Substitutions in a minibinder against a bacterial DUF305 protein

The target was a bacterial protein containing a DUF305 domain, and the sequence used here may represent just one domain of it. The site ran along a helical stretch from Leu82 to Glu107 and into the loop at Ala108 and Tyr109. One end was rich in charge, with Arg83, Arg86 and Glu90. The middle offered Val93, Thr94, Ser97 and Glu98, and the far end was largely nonpolar, with Val101, Ala104 and Ala105.

Target sequence: MRTSSLLVTLALGITILRTASPSNPEPTPDIALDQAMAAMHSAMAKIRCSGNPDADFARMMIPYHQGAIDMAKVELHFGKDLRLRRLAQEIIVTQQSEIQVMRAALEAYDLSSADPKRNNWCTP

Starting binder sequence: SLEEEREFLIGLIEGLQRKIQRARDNVQRAAQELAEAEGEGASPSKIRRARAFLRAYRNMLRNYQQKLQQHQEELAEVEAEMAAA

Predicted structure:
Amino acid sequence: MRTSSLLVTLALGITILRTASPSNPEPTPDIALDQAMAAMHSAMAKIRCSGNPDADFARMMIPYHQGAIDMAKVELHFGKDLRLRRLAQEIIVTQQSEIQVMRAALEAYDLSSADPKRNNWCTP
Amino acid sequence: SLEEEREFLIGLIEGLQRKIQRARDNVQRAAQELAEAEGEGASPSKIRRARAFLRAYRNMLRNYQQKLQQHQEELAEVEAEMAAA
Repeated sequence: MRTSSLLVTLALGITILRTASPSNPEPTPDIALDQAMAAMHSAMAKIRCSGNPDADFARMMIPYHQGAIDMAKVELHFGKDLRLRRLAQEIIVTQQSEIQVMRAALEAYDLSSADPKRNNWCTP
Repeated sequence: SLEEEREFLIGLIEGLQRKIQRARDNVQRAAQELAEAEGEGASPSKIRRARAFLRAYRNMLRNYQQKLQQHQEELAEVEAEMAAA
């Protein structure tokens, strides 16, 4: 007389614990482009017209250029057309360089003269 | 196709060569403006801004020339592949 069968039926569903759950799926290319566009427009909407057209040009064109750079990065992340990928790399380099020029130009202007009541971008 | 890639790269090279010429002209202009500001004893802030312009255009020219070299190397690779086909 010796039969002690401890049937411990552990239905272990093997849960592969990953340290990084996919809780935030990578955006699709169209969503990534929309996010770049939205960020660009948000940055541009914060800019108040100073009345100096050179300063206003540079201040608006900087976030516009950054938006184009961000879209070119989407092409580099998702795109497979080698021609467009090469163009995107050139866009990044050229527009980053133009941003540097525009920032240098802005050092010449007194941005404290911006009218805080002006909420529209330099339209009459 | 390799011929389509070749034609596309040639277009990129030609466009970038025009941008390089404009950048060279702007470096020359910025260098002259800095020299004039220094020669007339302009304010430190005016001289600092003129130096910032010159530096930015020199960086642009260097960056464009490096990208042009990369495109020319890519074109040479494509043309070598076409010749071997």

The binder was an 85-residue minibinder that met the site with two helices. Its first helix put Phe8, Leu9 and Leu12 against the arginine end, while its second followed the length of the site, from Arg49 beside target Ala108 to Glu74 beside target Arg86. All structures here were computed, and every verdict on binding was a prediction drawn from a modeled interface, with nothing measured. Each trial was made on the best design so far, the current lead, and compared with it.

Trial 1 made the substitution Y64K, and by the model the binder became less likely to bind. Tyr64, on the second helix, had rested against target Thr94. With lysine there, the complex could not be placed with confidence, so there were no new contacts to read. A flexible, charged chain was probably a poor replacement for a broad ring over this shallow part of the site. The starting design remained the current lead.

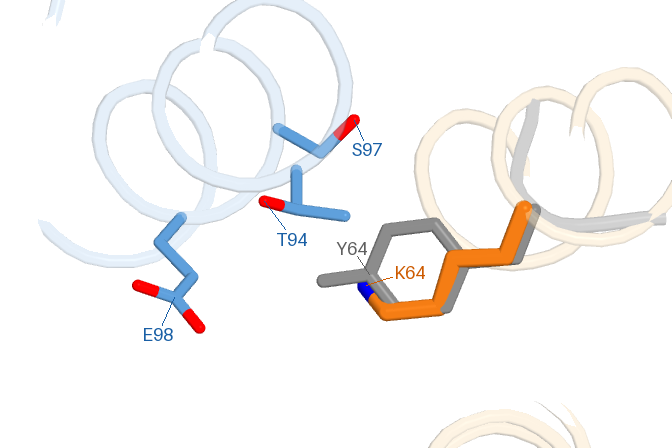
Y64K, laid onto the earlier design's pose, is shown near target Thr94, Ser97 and Glu98, with the old side chain gray, the new one orange and target residues blue. Only one of the repeated predictions is pictured each time, with dashes for its possible hydrogen bonds; the text follows the consensus of the predictions, so the two can differ.

In trial 2, K67L made binding more likely by the model. Lys67 of the second helix had lain against target Glu90 and Val93 without forming a salt bridge. Leucine kept that footing and also reached Gln89. Elsewhere, binder Ala52 met target Ala104, and binder Phe8 drew away from Leu87. The lysine had apparently been serving mainly as hydrocarbon, a job leucine can do without bringing a charge into the interface. K67L was carried forward.

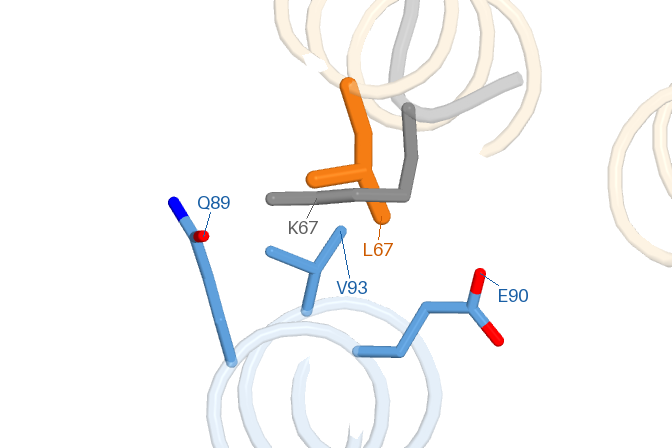
K67L is shown with target Gln89, Glu90 and Val93.

Trial 3 combined R48E and M60F, and the model found the pair far less likely to bind. On the second helix, Arg48 had only grazed target Glu107, whereas Met60 sat against Ser97 and Glu98 in the middle of the site. The variant had no reliable docked position. A glutamate near Glu107 could have been repelled, and a rigid ring might not have fitted where methionine could bend, but the two effects could not be separated. Both were dropped.

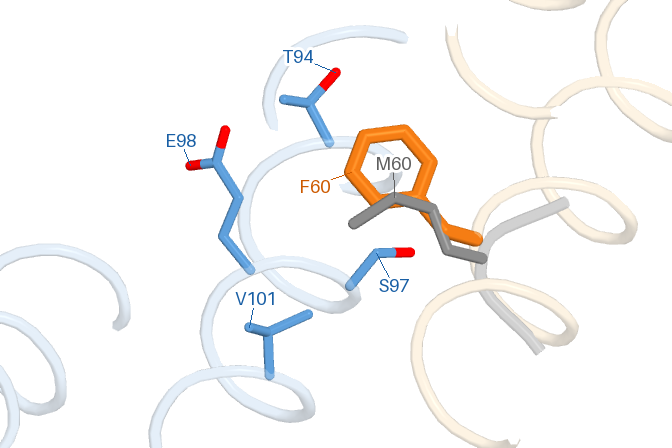
M60F is shown with target Thr94, Ser97, Glu98 and Val101.

L12T and R49Y, together in trial 4, left the binder much less likely to bind in the model. Leu12 on the first helix had brushed target Arg86 and Glu90, and Arg49 on the second had leaned on Ala108. The model could not settle on an arrangement for the new complex. Threonine is smaller than leucine and less comfortable in a helix, while tyrosine lacks the flexibility and charge of arginine. Either might have been responsible, and neither was kept.

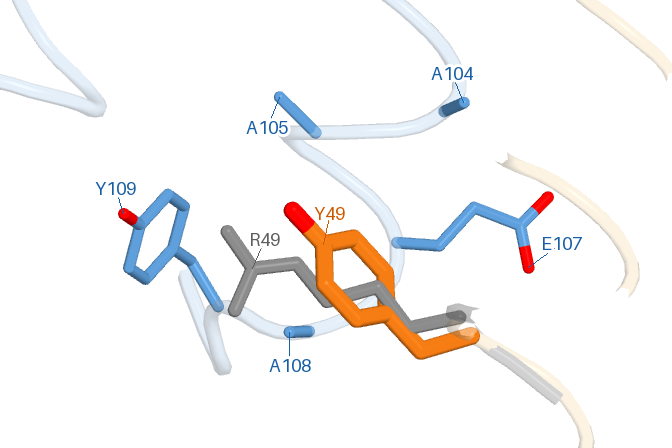
R49Y, laid onto the earlier design's pose, is shown with target Ala104, Ala105, Glu107, Ala108 and Tyr109.

Trial 5 tried L9Q alone, which lowered the predicted likelihood of binding. Leu9, on the first helix, had pressed against target Arg86, and with glutamine the binder's placement became uncertain. Arginine has a long hydrocarbon stem beneath its charged tip, and this result suggested that a nonpolar neighbor suited it better here than a polar amide. Leucine stayed.

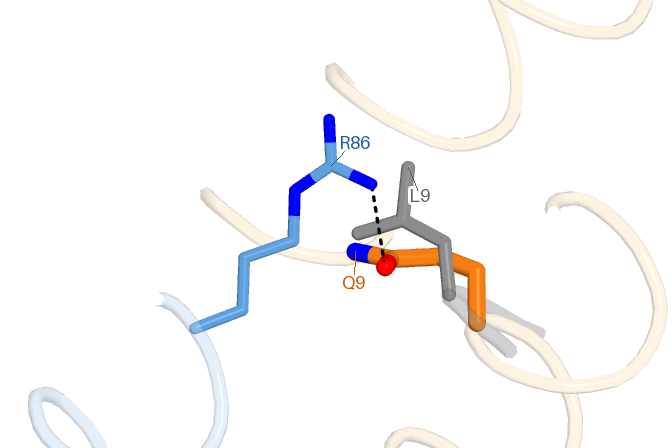
L9Q is shown with target Arg86.

With F53L and Y64H in trial 6, the binder was about as likely to bind as the current lead, by the model. Phe53 of the second helix had covered target Val101, Ala104 and Ala105, but leucine only skimmed Val101 and Ala104. Histidine at 64 held on to Thr94 while giving up the tyrosine's contact with Val93, and binder Ala52 lost touch with Ala104. The thinner interface cost surprisingly little. Histidine may have preserved something lysine could not, a flat ring over Thr94. The current lead was unchanged.

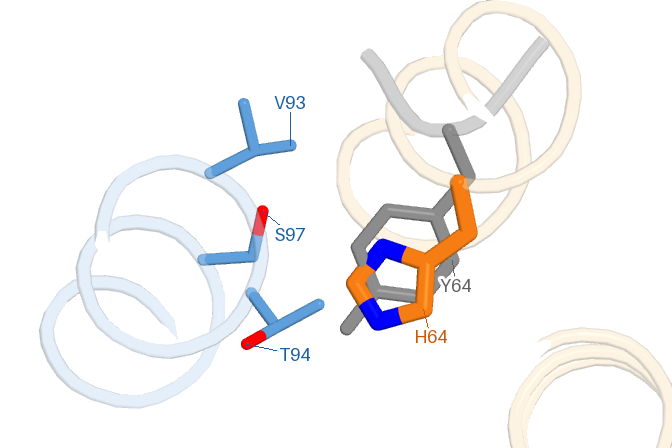
Y64H is shown with target Val93, Thr94 and Ser97.

Trial 7 introduced N63R, and predicted binding became far less likely. Asn63, midway along the second helix, had made a hydrogen bond to target Ser97. The arginine variant yielded no trustworthy complex. A short amide is well suited to a hydroxyl close at hand, and the much longer, charged arginine probably could neither reproduce that geometry nor find room. Asparagine was retained.

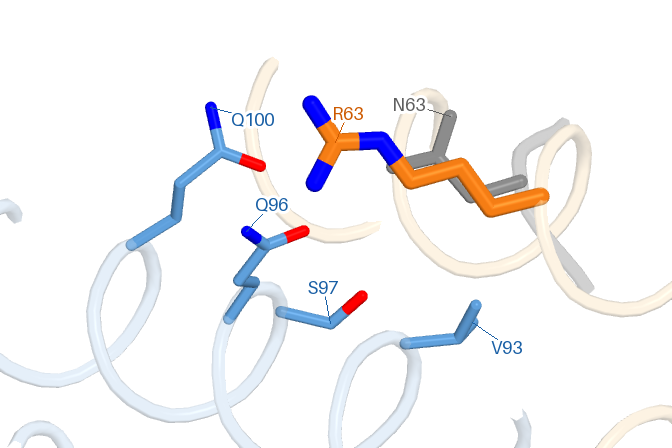
N63R is shown with target Val93, Gln96, Ser97 and Gln100.

Trial 8 paired Y64F with L67A, giving a design that the model rated much less likely to bind. Tyr64 had been in contact with target Val93 and Thr94, and Leu67 with Gln89, Glu90 and Val93. No dependable pose emerged once the tyrosine's hydroxyl and most of the leucine's side chain were gone. Lost cover over Val93 was a plausible cause, but the paired change could not show whether phenylalanine alone would have been tolerated. Both were discarded.

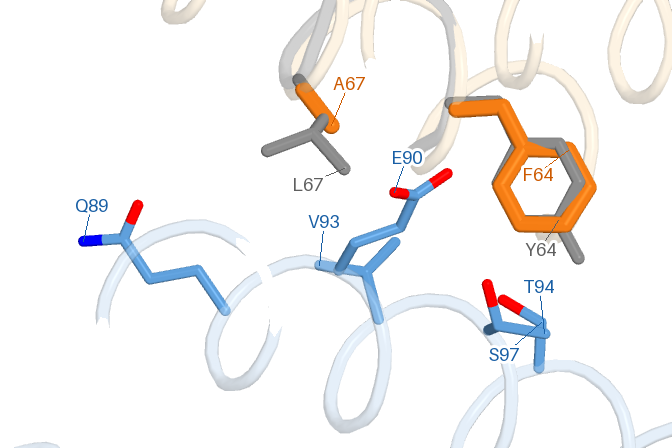
Y64F and L67A are shown with target Gln89, Glu90, Val93, Thr94 and Ser97.

In trial 9, E74N made the binder far more likely to bind, by the model. Glu74, toward the end of the second helix, had formed a salt bridge with target Arg86, and asparagine simply nestled against that same arginine. The contacts alone did not explain so large a gain. Exposed salt bridges often yield little, and a neutral side chain may have sat more easily in a region that also held target Glu90. E74N joined K67L in the current lead.

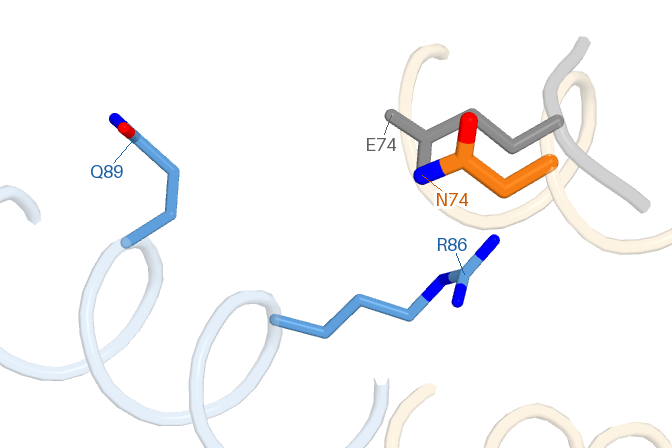
E74N is shown with target Arg86 and Gln89.

Y64T, in trial 10, sharply reduced the modeled likelihood of binding. In the current lead Tyr64 lay across target Thr94 and Ser97, and with threonine the model lost confidence in the docking. Threonine offers a hydroxyl, but it is short and branched close to the backbone. Taken with the lysine and histidine variants, this suggested that the position needed the reach and flat face of a ring. Tyrosine stayed.

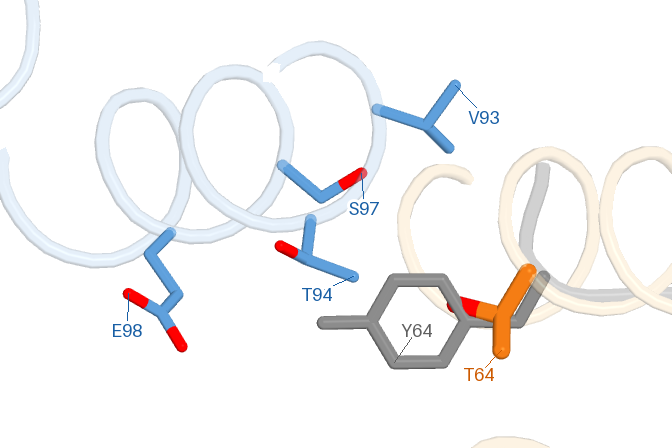
Y64T, laid onto the earlier design's pose, is shown with target Val93, Thr94, Ser97 and Glu98.

Trial 11 made F8S, and the design was less likely to bind by the model. Phe8 on the first helix had rested on target Arg83. Serine still touched that residue, but binder Asn74 lost its contact with Arg86. Serine offers an arginine far less surface than an aromatic ring does, and this end of the interface may have loosened as a result. The substitution was not kept.

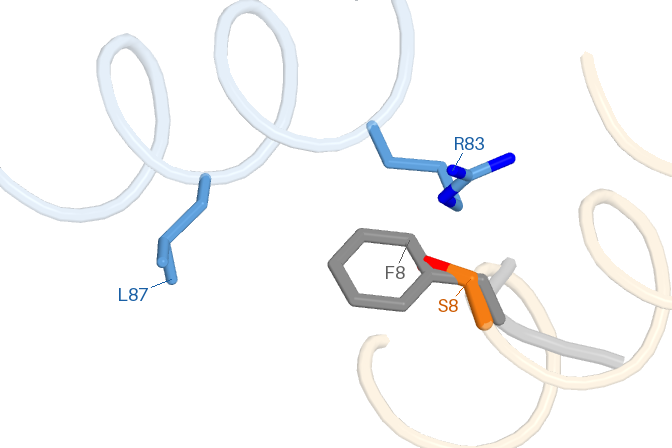
F8S is shown with target Arg83 and Leu87.

Trial 12 tested E5Q, for which the model judged binding less likely. Glu5, near the start of the first helix, had touched target Leu82 and formed salt bridges with Arg83 and Arg86. Glutamine stayed against Leu82 but replaced the bridges with a hydrogen bond to Arg86. Binder Phe8 regained Leu87, while binder His71 lost its hydrogen bond to Glu90 and Asn74 parted from Arg86. A negative charge seemed useful beside these arginines, and Glu5 remained.

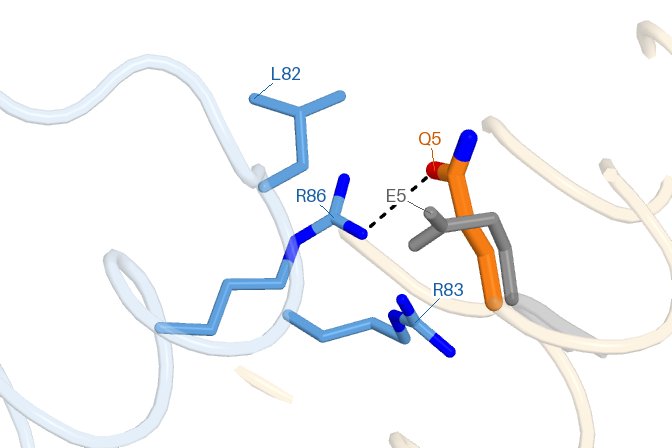
E5Q is shown with target Leu82, Arg83 and Arg86.

A52S, in trial 13, left the predicted likelihood of binding essentially unchanged. Ala52 of the second helix had sat against target Ala104. Serine did likewise and added a hydrogen bond to Glu107. At an exposed edge, such a bond may do little more than replace the ones both groups already make with water. The current lead kept its alanine.

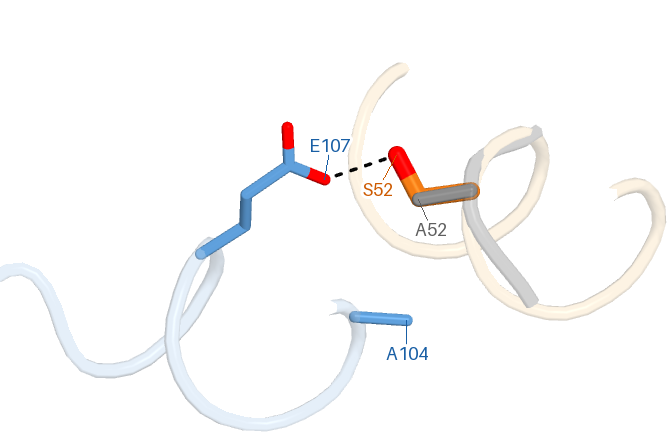
A52S is shown with target Ala104 and Glu107.

Trial 14 combined E5Q with K19R, and by the model this binder was far less likely to bind. Gln5 again hydrogen-bonded to target Arg86, but the salt bridges and the Leu82 contact were gone, as was the contact between binder Asn74 and Arg86. Further along the first helix, Lys19 had had no consistent partner, whereas arginine reached target Thr94 and formed a salt bridge with Glu98. The drop was larger than for E5Q alone, so in this setting K19R appeared to do harm despite its new contacts. Neither was carried forward.

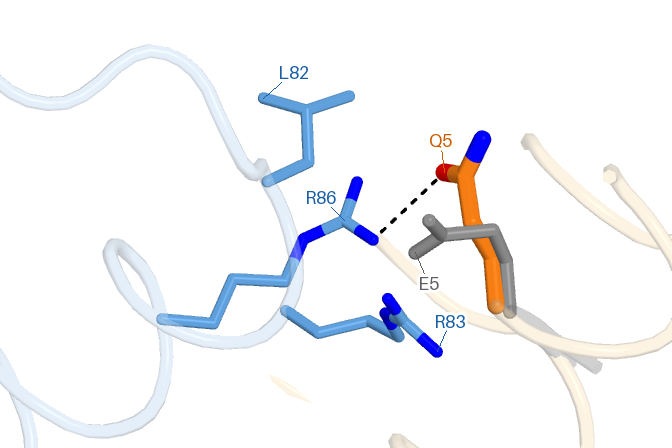
E5Q is shown with target Leu82, Arg83 and Arg86.

Trial 15 brought in E4D and H71F, which together raised the modeled likelihood of binding. Position 4 on the first helix only grazed target Arg83, before and after. On the second helix, His71 had hydrogen-bonded to Glu90, and phenylalanine instead lay against both Arg86 and Glu90. Binder Asn59 also gained a hydrogen bond to Gln100. A nonpolar ring across the stems of the charged residues was an appealing explanation, though neither substitution was tested alone. Both entered the current lead.

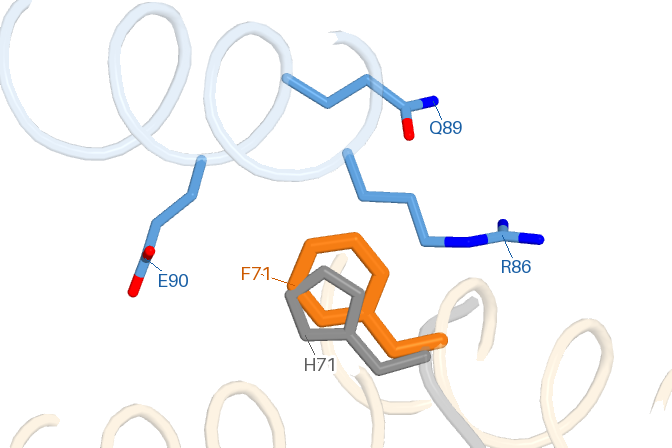
H71F is shown with target Arg86, Gln89 and Glu90.

In trial 16, F53L on its own left the binder about equally likely to bind, by the model. Leucine retained the phenylalanine's contacts with target Ala104 and Ala105 but not with Val101, and the hydrogen bond from binder Asn59 to Gln100 disappeared. As in trial 6, this nonpolar patch seemed to accept a smaller hydrophobic side chain. With nothing gained, Phe53 stayed.

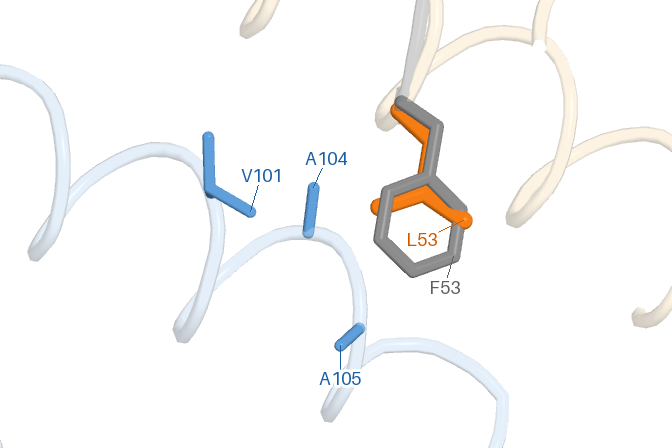
F53L is shown with target Val101, Ala104 and Ala105.

Trial 17 applied E5Q to the updated lead, and the model found it less likely to bind. Here Glu5 touched target Leu82 but showed no salt bridges. Glutamine kept that contact and added a hydrogen bond to Arg86, while binder Asn74 lost hold of Arg86. Broken salt bridges therefore could not be the whole explanation at this position. Glutamate may have attracted the arginines from a distance, or glutamine may have drawn Arg86 away from Asn74, a contact missing from every E5Q variant. Glu5 was kept.

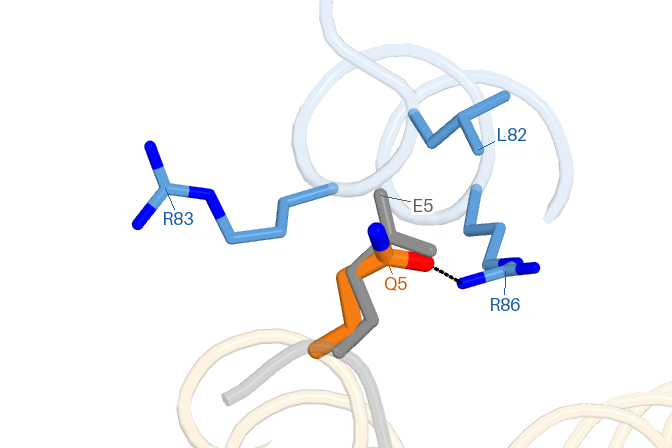
E5Q is shown with target Leu82, Arg83 and Arg86.

The best design overall was the one from trial 15, carrying E4D, K67L, H71F and E74N. By the model it was far more likely to bind than the starting design, and its interface was predicted with confidence.

Final binder sequence: SLEDEREFLIGLIEGLQRKIQRARDNVQRAAQELAEAEGEGASPSKIRRARAFLRAYRNMLRNYQQLLQQFQENLAEVEAEMAAA

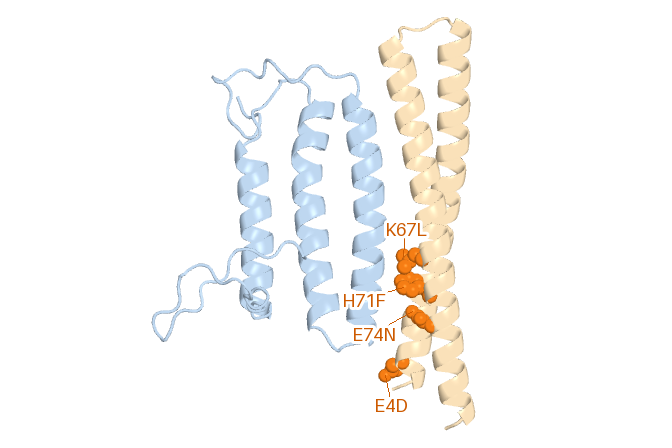
The whole final complex is shown with the target pale blue, the binder pale orange and the side chains that differ from the start as orange spheres.

Against this target, the predictions favored substantial nonpolar side chains even at the charged end of the site: binder Phe8 on target Arg83, Leu9 on Arg86 and Leu67 over Glu90 and Val93. Phe71 across Arg86 and Glu90 fitted that pattern, although it arrived together with Asp4. The preference for charge depended on position, with glutamate favored at binder position 5 and neutral asparagine at 74. In the middle, the predictions favored the short amide of Asn63 for target Ser97 and a ring at 64 over Thr94, where tyrosine served and histidine appeared tolerable. At the far end, either phenylalanine or leucine at 53 suited the patch around target Ala104 and Ala105. Binder Leu12, Arg48, Arg49 and Met60 were changed only in pairs that fared badly, so leaving them alone was the cautious reading.

The predictions argued against lysine or threonine at 64, arginine at 63, and polar replacements at 8 and 9. They also gave no reason to add hydrogen bonds or salt bridges for their own sake, since those made by binder Ser52, Gln5 and Arg19 brought no gain, while the largest predicted improvement came with the removal of a salt bridge.